The target was molybdopterin converting factor subunit 1 from Sphingomonas sp.

Target sequence: MRLLYFGRLAEVAGSRGGEVAVPDGIATVAALRDWIDREQPELGAALAGSTVRVVIADAYAADDHPLAGVTEIAFIPPVSGG

Starting antibody Fv, with heavy (HC) and light (LC) chains each numbered sequentially: VH: QVQLVQSGAEVKKPGESVKVSCKASGYDFEKYNHHWVRQAPGQGLEWMGWILALYDETQYNEKFKGRVTITADKSTSTAYMELSSLRSEDTAVYYCARGKFIFKYWGQGTTVTVSS VL: DIQMTQSPSSLSASVGDRVTITCKASQNIDDLLAWYQQKPGKAPKLLISSASRLQSGVPSRFSGSGSGTDFTLTISSLQPEDFATYFCQQYLSDSLTFGQGTKVEIK

Predicted complex (target, then binder):
Amino acid sequence: MRLLYFGRLAEVAGSRGGEVAVPDGIATVAALRDWIDREQPELGAALAGSTVRVVIADAYAADDHPLAGVTEIAFIPPVSGG
Amino acid sequence: QVQLVQSGAEVKKPGESVKVSCKASGYDFEKYNHHWVRQAPGQGLEWMGWILALYDETQYNEKFKGRVTITADKSTSTAYMELSSLRSEDTAVYYCARGKFIFKYWGQGTTVTVSS
Amino acid sequence: DIQMTQSPSSLSASVGDRVTITCKASQNIDDLLAWYQQKPGKAPKLLISSASRLQSGVPSRFSGSGSGTDFTLTISSLQPEDFATYFCQQYLSDSLTFGQGTKVEIK
């Protein structure tokens, strides 16, 4: 599964992302956020913000969105107001 | 099936405004960014901006100097692009497209001709 | 804005030829680049995302490569239906930009 981090999230992650081996028990977006929080606590804290959005197949996805068949996930910080 | 259907061709004079519609069907309209991209005759593609109806957010290409307004109506699953203070160089085909980053789905295009 | 420069602006080739189109970004965009095909009077069609990821339904003669600033679209054996204009697009920035296009003509 490819994980992508945009804006300030890339700075926290140390890269804009790449291919990641996500464990089989990680079945939803919420579970993925929790798994990232355990593996990389600073990144997990940055992704936990209510304004960080998830895009799967070009659609904004809720935390209960299933990961079955998902090949790419993008984490989007909020758009700055200007 | 995903469809984007745009309003018909427009002929305008310099200084007028045009509003193009893009009616979406076959998907949850508010969860996707809808972009506007134009193409002048014989030229390349130029990104104008997007709207995300889920959060009522927009972003615009600064080139248009605040002349473009992008709106959406969630109840009709329709995006709109209004371009004001038209000039002859605004003559182009205007496309709507769906996607956050890349555009797999496009409307059929709306020709806007600006001439005296 | 990130500027995208394509070359050549046009080319002529015969059916069966290997065609190579390049796209250069004004700054590092990693692999966040897409390629589109556009036929006259039609909307663009997405061919490739992530510099090299072929879209479903796109013939395998199309391939993409590159990372950073220099990218290539290759058509391994040009077919008559490949007469079109090709555009690259970066999506690292929220301010999306396209290359100016490369017109491919069949000799």

All structures and outcomes below were predicted by a structural model and, though plausible, have not been verified by measurement.

## Step 1: HC 100 and 102, LC 31

Changing HC lysine 100 to aspartate, HC isoleucine 102 to phenylalanine and LC aspartate 31 to asparagine made predicted binding far weaker, leaving no reliable pose. HC Lys100, in CDR-H3, had rested against target Val55 and Ile76, and LC Asp31 had formed a salt bridge with target Arg2. A short carboxylate may have suited that nonpolar patch poorly, and neutral asparagine could not preserve the bridge.

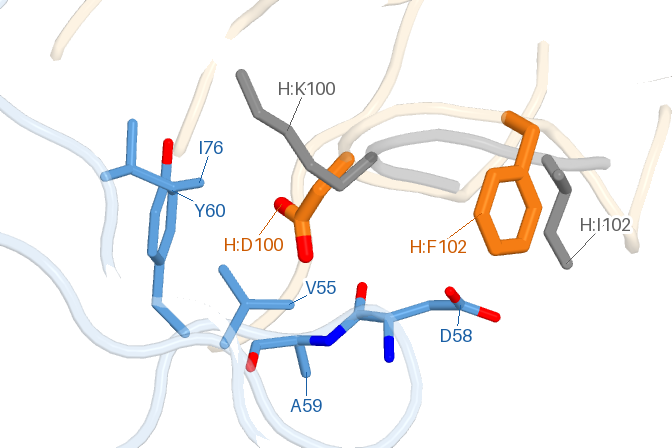
HC lysine 100 to aspartate and isoleucine 102 to phenylalanine, with old side chains gray, new ones orange, and target residues including Val55, Asp58 and Ile76 blue. Each close-up shows one of several predicted models, with close polar atoms joined by dashes; only those that persist from model to model count as bonds in the text.

## Step 2: HC 33 and 102, LC 32

HC asparagine 33 to serine, HC isoleucine 102 to threonine and LC leucine 32 to arginine scored about level with the starting design, which remained the incumbent. LC Arg32 added hydrogen bonds to the backbone of target Tyr5 and Arg16, while HC Ser33 lost the hydrogen bond to target Tyr60. Gain and loss may have cancelled.

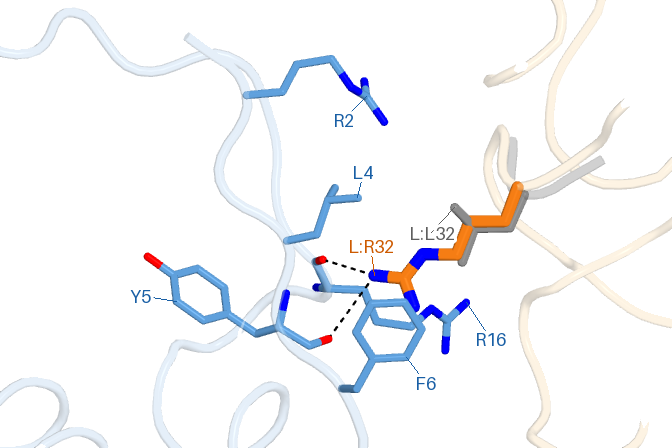
LC leucine 32 to arginine, beside target Tyr5, Phe6 and Arg16.

## Step 3: HC 55, LC 30 and 53

With HC tyrosine 55 to glycine, LC aspartate 30 to leucine and LC arginine 53 to glutamate, predicted affinity decreased sharply. The variant could not be placed with confidence. It lacked both the HC ring that had lain against target Arg53 and the LC charge that had paired with target Arg16, and either loss could have mattered.

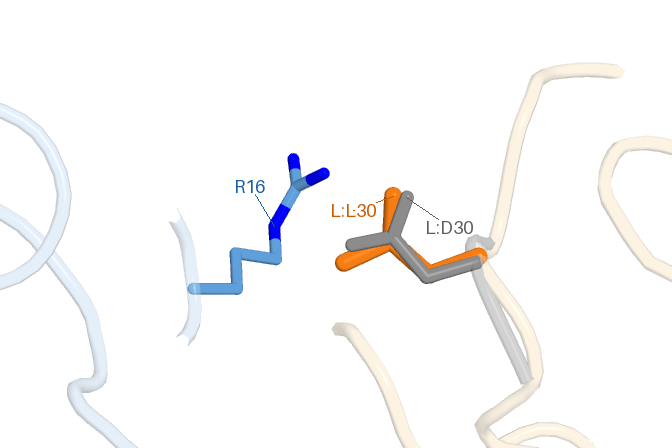
LC aspartate 30 to leucine near target Arg16, overlaid on the earlier design's pose.

## Step 4: HC 31, LC 32 and 92

HC lysine 31 to leucine, LC leucine 32 to phenylalanine and LC leucine 92 to valine were predicted to strengthen binding and were carried forward. In CDR-L1, LC Phe32 kept the contact with target Phe6 and also reached target Arg16. LC Val92 still touched that arginine, and HC Leu31 retained a backbone hydrogen bond to target Tyr60. The broader aromatic face plausibly helped, although it was not tested alone.

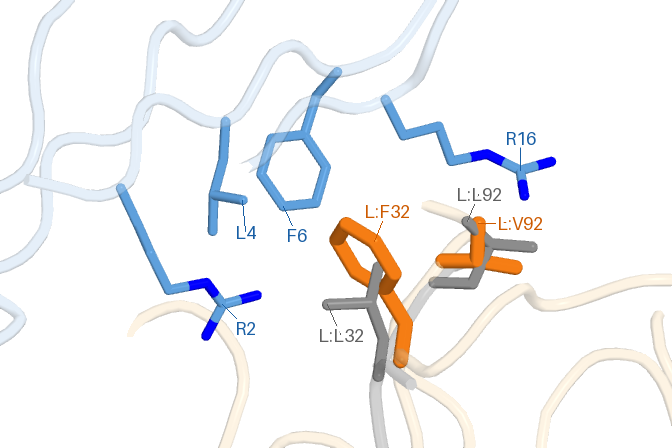
LC leucine 32 to phenylalanine and leucine 92 to valine, with target Leu4, Phe6 and Arg16.

## Step 5: HC 31, 33 and 54

The HC changes leucine 31 to phenylalanine, asparagine 33 to threonine and leucine 54 to aspartate scored far below the incumbent and gave no dependable complex. These positions had engaged target Tyr60 through a backbone hydrogen bond, a further hydrogen bond and nonpolar packing, respectively. Disturbing them together, and putting a charge beside the ring, probably undermined that site.

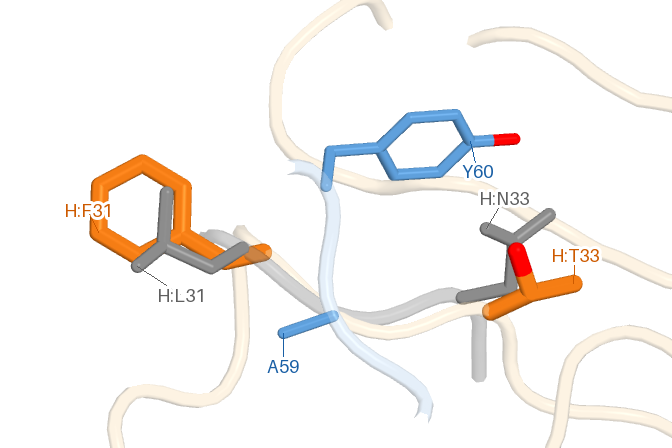
HC leucine 31 to phenylalanine and asparagine 33 to threonine, near target Ala59 and Tyr60.

## Step 6: HC 52

Predicted affinity increased with HC leucine 52 to valine alone, and this CDR-H2 change was kept. The smaller side chain still met target Tyr60, which HC Tyr55 now reached too. LC Phe32 gained contact with target Leu4, and LC Asn28 made a backbone hydrogen bond to target Arg16, although LC Arg53 lost a salt bridge to target Glu72. Less bulk may have let the antibody settle more favorably.

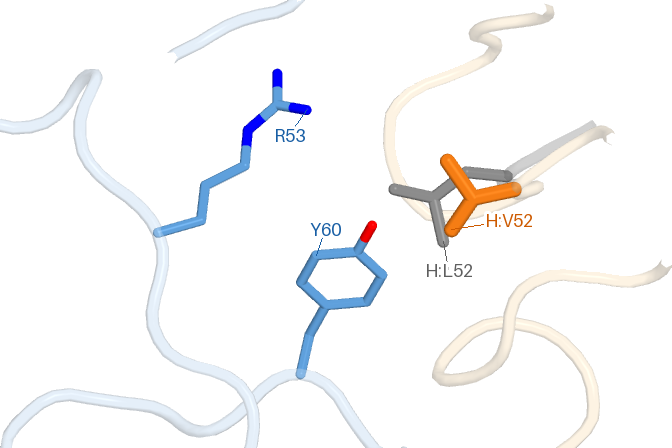
HC leucine 52 to valine, beside target Arg53 and Tyr60.

## Step 7: HC 55 and 101, LC 31

HC tyrosine 55 to threonine, HC phenylalanine 101 to leucine and LC aspartate 31 to glutamate were predicted to weaken binding greatly, and no credible pose emerged. HC Phe101 had covered target Phe6, Ala74 and Ile76, a hydrophobic surface on the strands, while HC Tyr55 had spanned target Arg53 and Tyr60. Smaller side chains probably covered less, and the longer LC acid may have fitted target Arg2 less well.

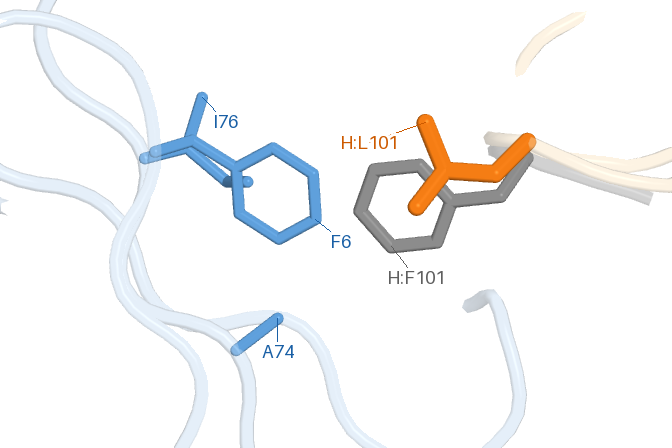
HC phenylalanine 101 to leucine, superimposed on the earlier design's pose with target Phe6, Ala74 and Ile76.

## Step 8: HC 58

HC threonine 58 to serine left predicted binding essentially unchanged and was not adopted. Neither residue made steady contact with the target, consistent with a peripheral role for this CDR-H2 position.

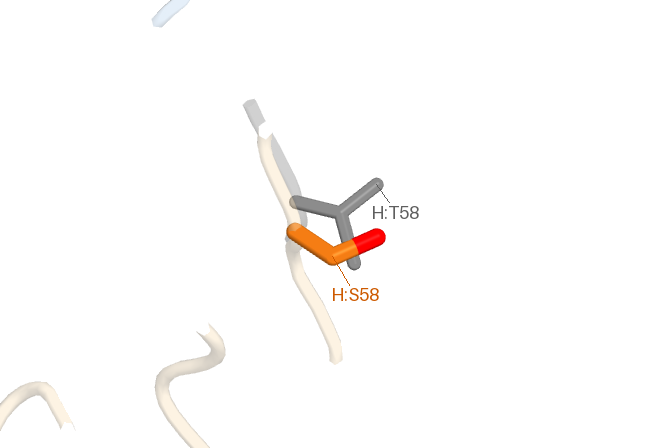
HC threonine 58 to serine, with no target residue near enough to draw.

## Step 9: HC 32

HC tyrosine 32 to arginine, in CDR-H1, scored below the incumbent. Tyrosine had lain against target Asp58 and Ala59, whereas arginine kept only the alanine contact and formed no salt bridge with the aspartate. This loop appeared to favor the ring's packing over a potentially complementary charge.

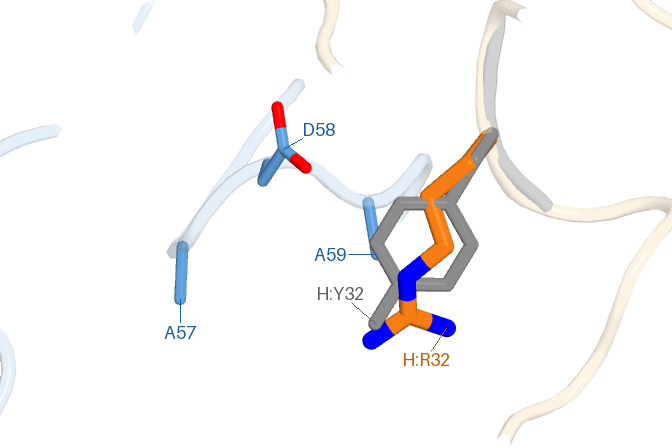
HC tyrosine 32 to arginine, next to target Ala57, Asp58 and Ala59.

## Step 10: HC 55, 57, 59 and 99

After the HC changes tyrosine 55 to aspartate, glutamate 57 to tyrosine, glutamine 59 to asparagine and glycine 99 to arginine, predicted binding was much weaker and the pose uncertain. Target Arg53 was deprived of both its aromatic neighbor and its salt-bridge partner, HC Glu57, and the new aspartate evidently did not rescue the design. Arginine in place of glycine may also have crowded CDR-H3.

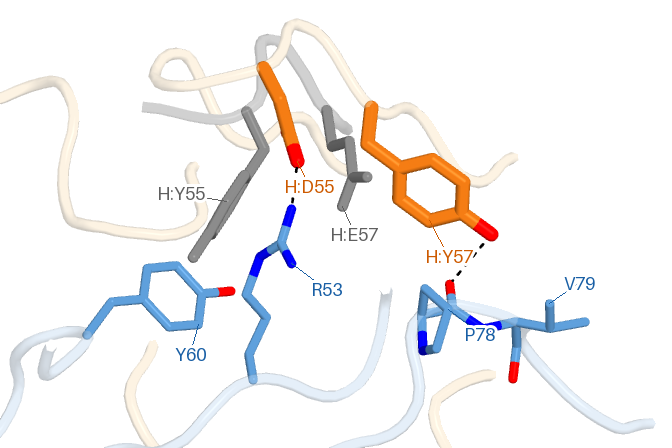
HC tyrosine 55 to aspartate and glutamate 57 to tyrosine, with target Arg53, Tyr60 and Val79.

## Step 11: HC 31, 55 and 100

Changing HC leucine 31 to tyrosine, tyrosine 55 to phenylalanine and lysine 100 to methionine had little effect on predicted affinity, so the incumbent stood. HC Tyr31 kept the backbone bond, and HC Phe55 held its contacts without the hydroxyl. HC Met100 traded target Ile76 for Tyr60, while HC Leu54 lost target Tyr60 and LC Phe32 lost target Leu4. Packing was apparently redistributed without net benefit.

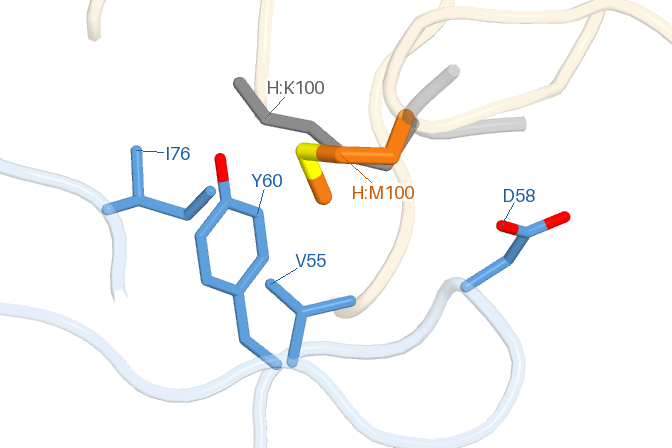
HC lysine 100 to methionine, among target Val55, Asp58, Tyr60 and Ile76.

## Step 12: HC 100, LC 53 and 92

HC lysine 100 to isoleucine, LC arginine 53 to phenylalanine and LC valine 92 to glutamate decreased predicted affinity. LC Glu92 gained a salt bridge to target Arg16, and a like charge near target Arg2 was removed. However, HC Ile100 exchanged target Ile76 for Asp58 and Tyr60, and HC Leu54, LC Asn28 and LC Phe32 all shed contacts. These losses may have outweighed the better charge pairing.

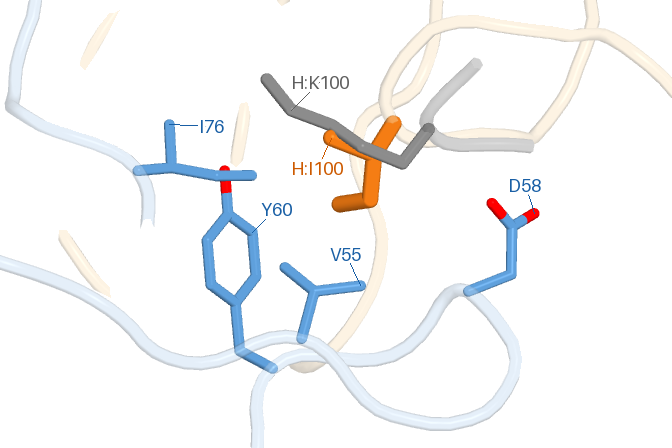
HC lysine 100 to isoleucine, facing target Val55, Asp58, Tyr60 and Ile76.

## Step 13: HC 55, 58, 100 and 102

The HC changes tyrosine 55 to phenylalanine, threonine 58 to serine, lysine 100 to glutamine and isoleucine 102 to serine scored above the incumbent and were all retained. HC Gln100 preserved packing with target Val55 and Ile76, added target Asp58, and hydrogen-bonded to target Tyr60. Its nonpolar stem and amide tip seemed suited to this mixed surface. Contacts at the other changed positions hardly shifted, making glutamine the likeliest contributor, though it was not isolated.

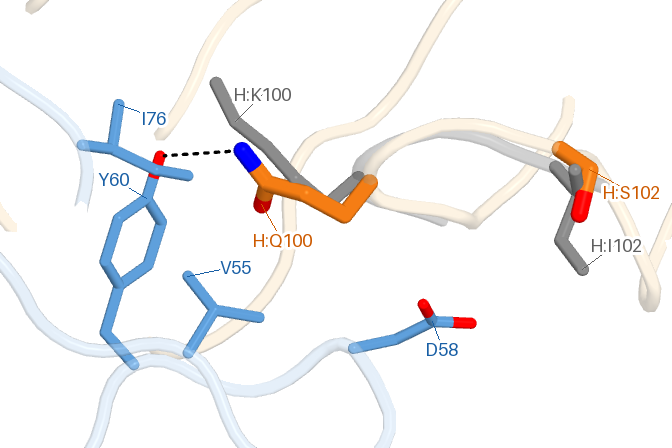
HC lysine 100 to glutamine and isoleucine 102 to serine, with target Val55, Asp58, Tyr60 and Ile76.

## Step 14: HC 55 and 101, LC 53

HC phenylalanine 55 to glutamine, HC phenylalanine 101 to isoleucine and LC arginine 53 to histidine made predicted binding far weaker, with no trustworthy pose. As in step 7, the rings facing target Arg53 and Phe6 were removed together, so their contributions could not be separated. The incumbent also had a salt bridge from LC Arg53 to target Glu72, which a mostly neutral histidine was unlikely to sustain.

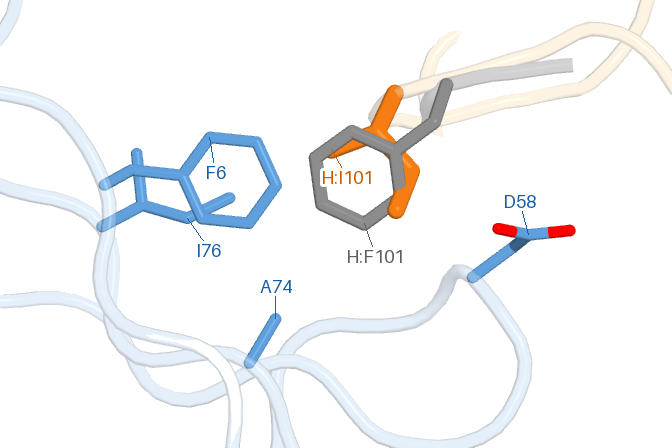
HC phenylalanine 101 to isoleucine, near target Phe6, Ala74 and Ile76.

## Step 15: HC 55 and 57, LC 92

HC phenylalanine 55 to tyrosine, HC glutamate 57 to isoleucine and LC valine 92 to leucine were predicted to weaken binding. Both reversions kept their contacts, while HC Ile57 still touched target Val79 but lost the salt bridge to target Arg53. That loss probably contributed, alongside reduced packing by HC Leu54, HC Gln100 and LC Phe32.

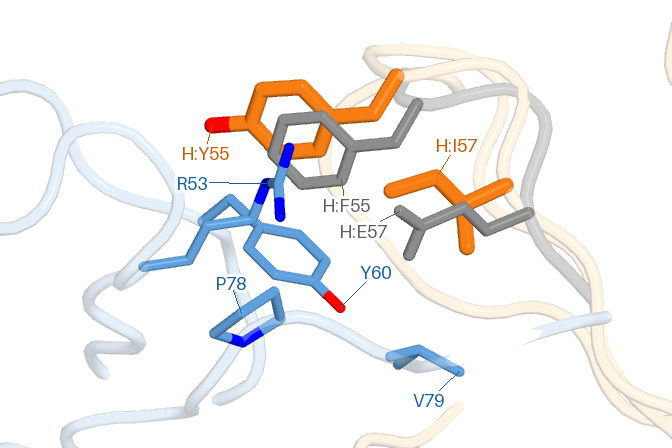
HC phenylalanine 55 to tyrosine and glutamate 57 to isoleucine, beside target Arg53, Tyr60 and Val79.

## Final design and target preferences

The best design came from step 13, included the changes of steps 4 and 6, and scored far above the start in predicted binding.

Final sequence: VH: QVQLVQSGAEVKKPGESVKVSCKASGYDFELYNHHWVRQAPGQGLEWMGWIVALFDESQYNEKFKGRVTITADKSTSTAYMELSSLRSEDTAVYYCARGQFSFKYWGQGTTVTVSS VL: DIQMTQSPSSLSASVGDRVTITCKASQNIDDFLAWYQQKPGKAPKLLISSASRLQSGVPSRFSGSGSGTDFTLTISSLQPEDFATYFCQQYVSDSLTFGQGTKVEIK

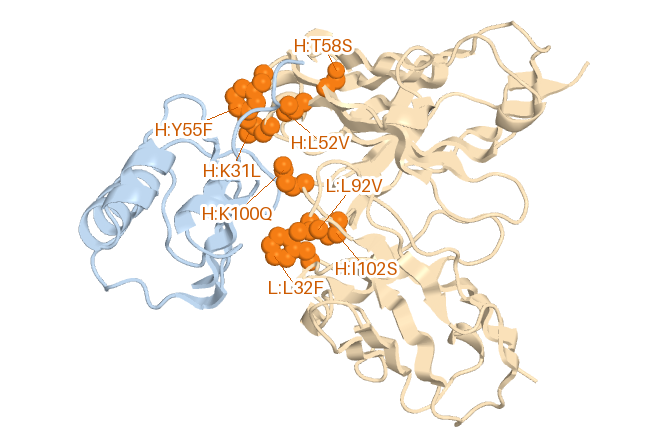
The final complex, with the target pale blue, the binder pale orange and side chains that differ from the start as orange spheres.

The predictions favored aromatic rings over the target's hydrophobic strands: HC Phe101 on target Phe6, Ala74 and Ile76, and LC Phe32 on target Leu4 and Phe6. Around target Tyr60, they favored a compact valine at HC 52, nonpolar HC Leu54, a ring at HC 55, and hydrogen bonds from HC Asn33, HC Gln100 and the HC 31 backbone. HC Tyr32 covered target Asp58 and Ala59, and HC Trp50, never varied, met target Val79. Acidic HC Glu57, LC Asp30 and LC Asp31 paired with target Arg53, Arg16 and Arg2, respectively.

The predictions disfavored arginine at HC 32. They also disfavored designs that removed the rings at HC 55 or 101, replaced those acids, or placed aspartate at HC 54 or 100, although that evidence came only from combined changes.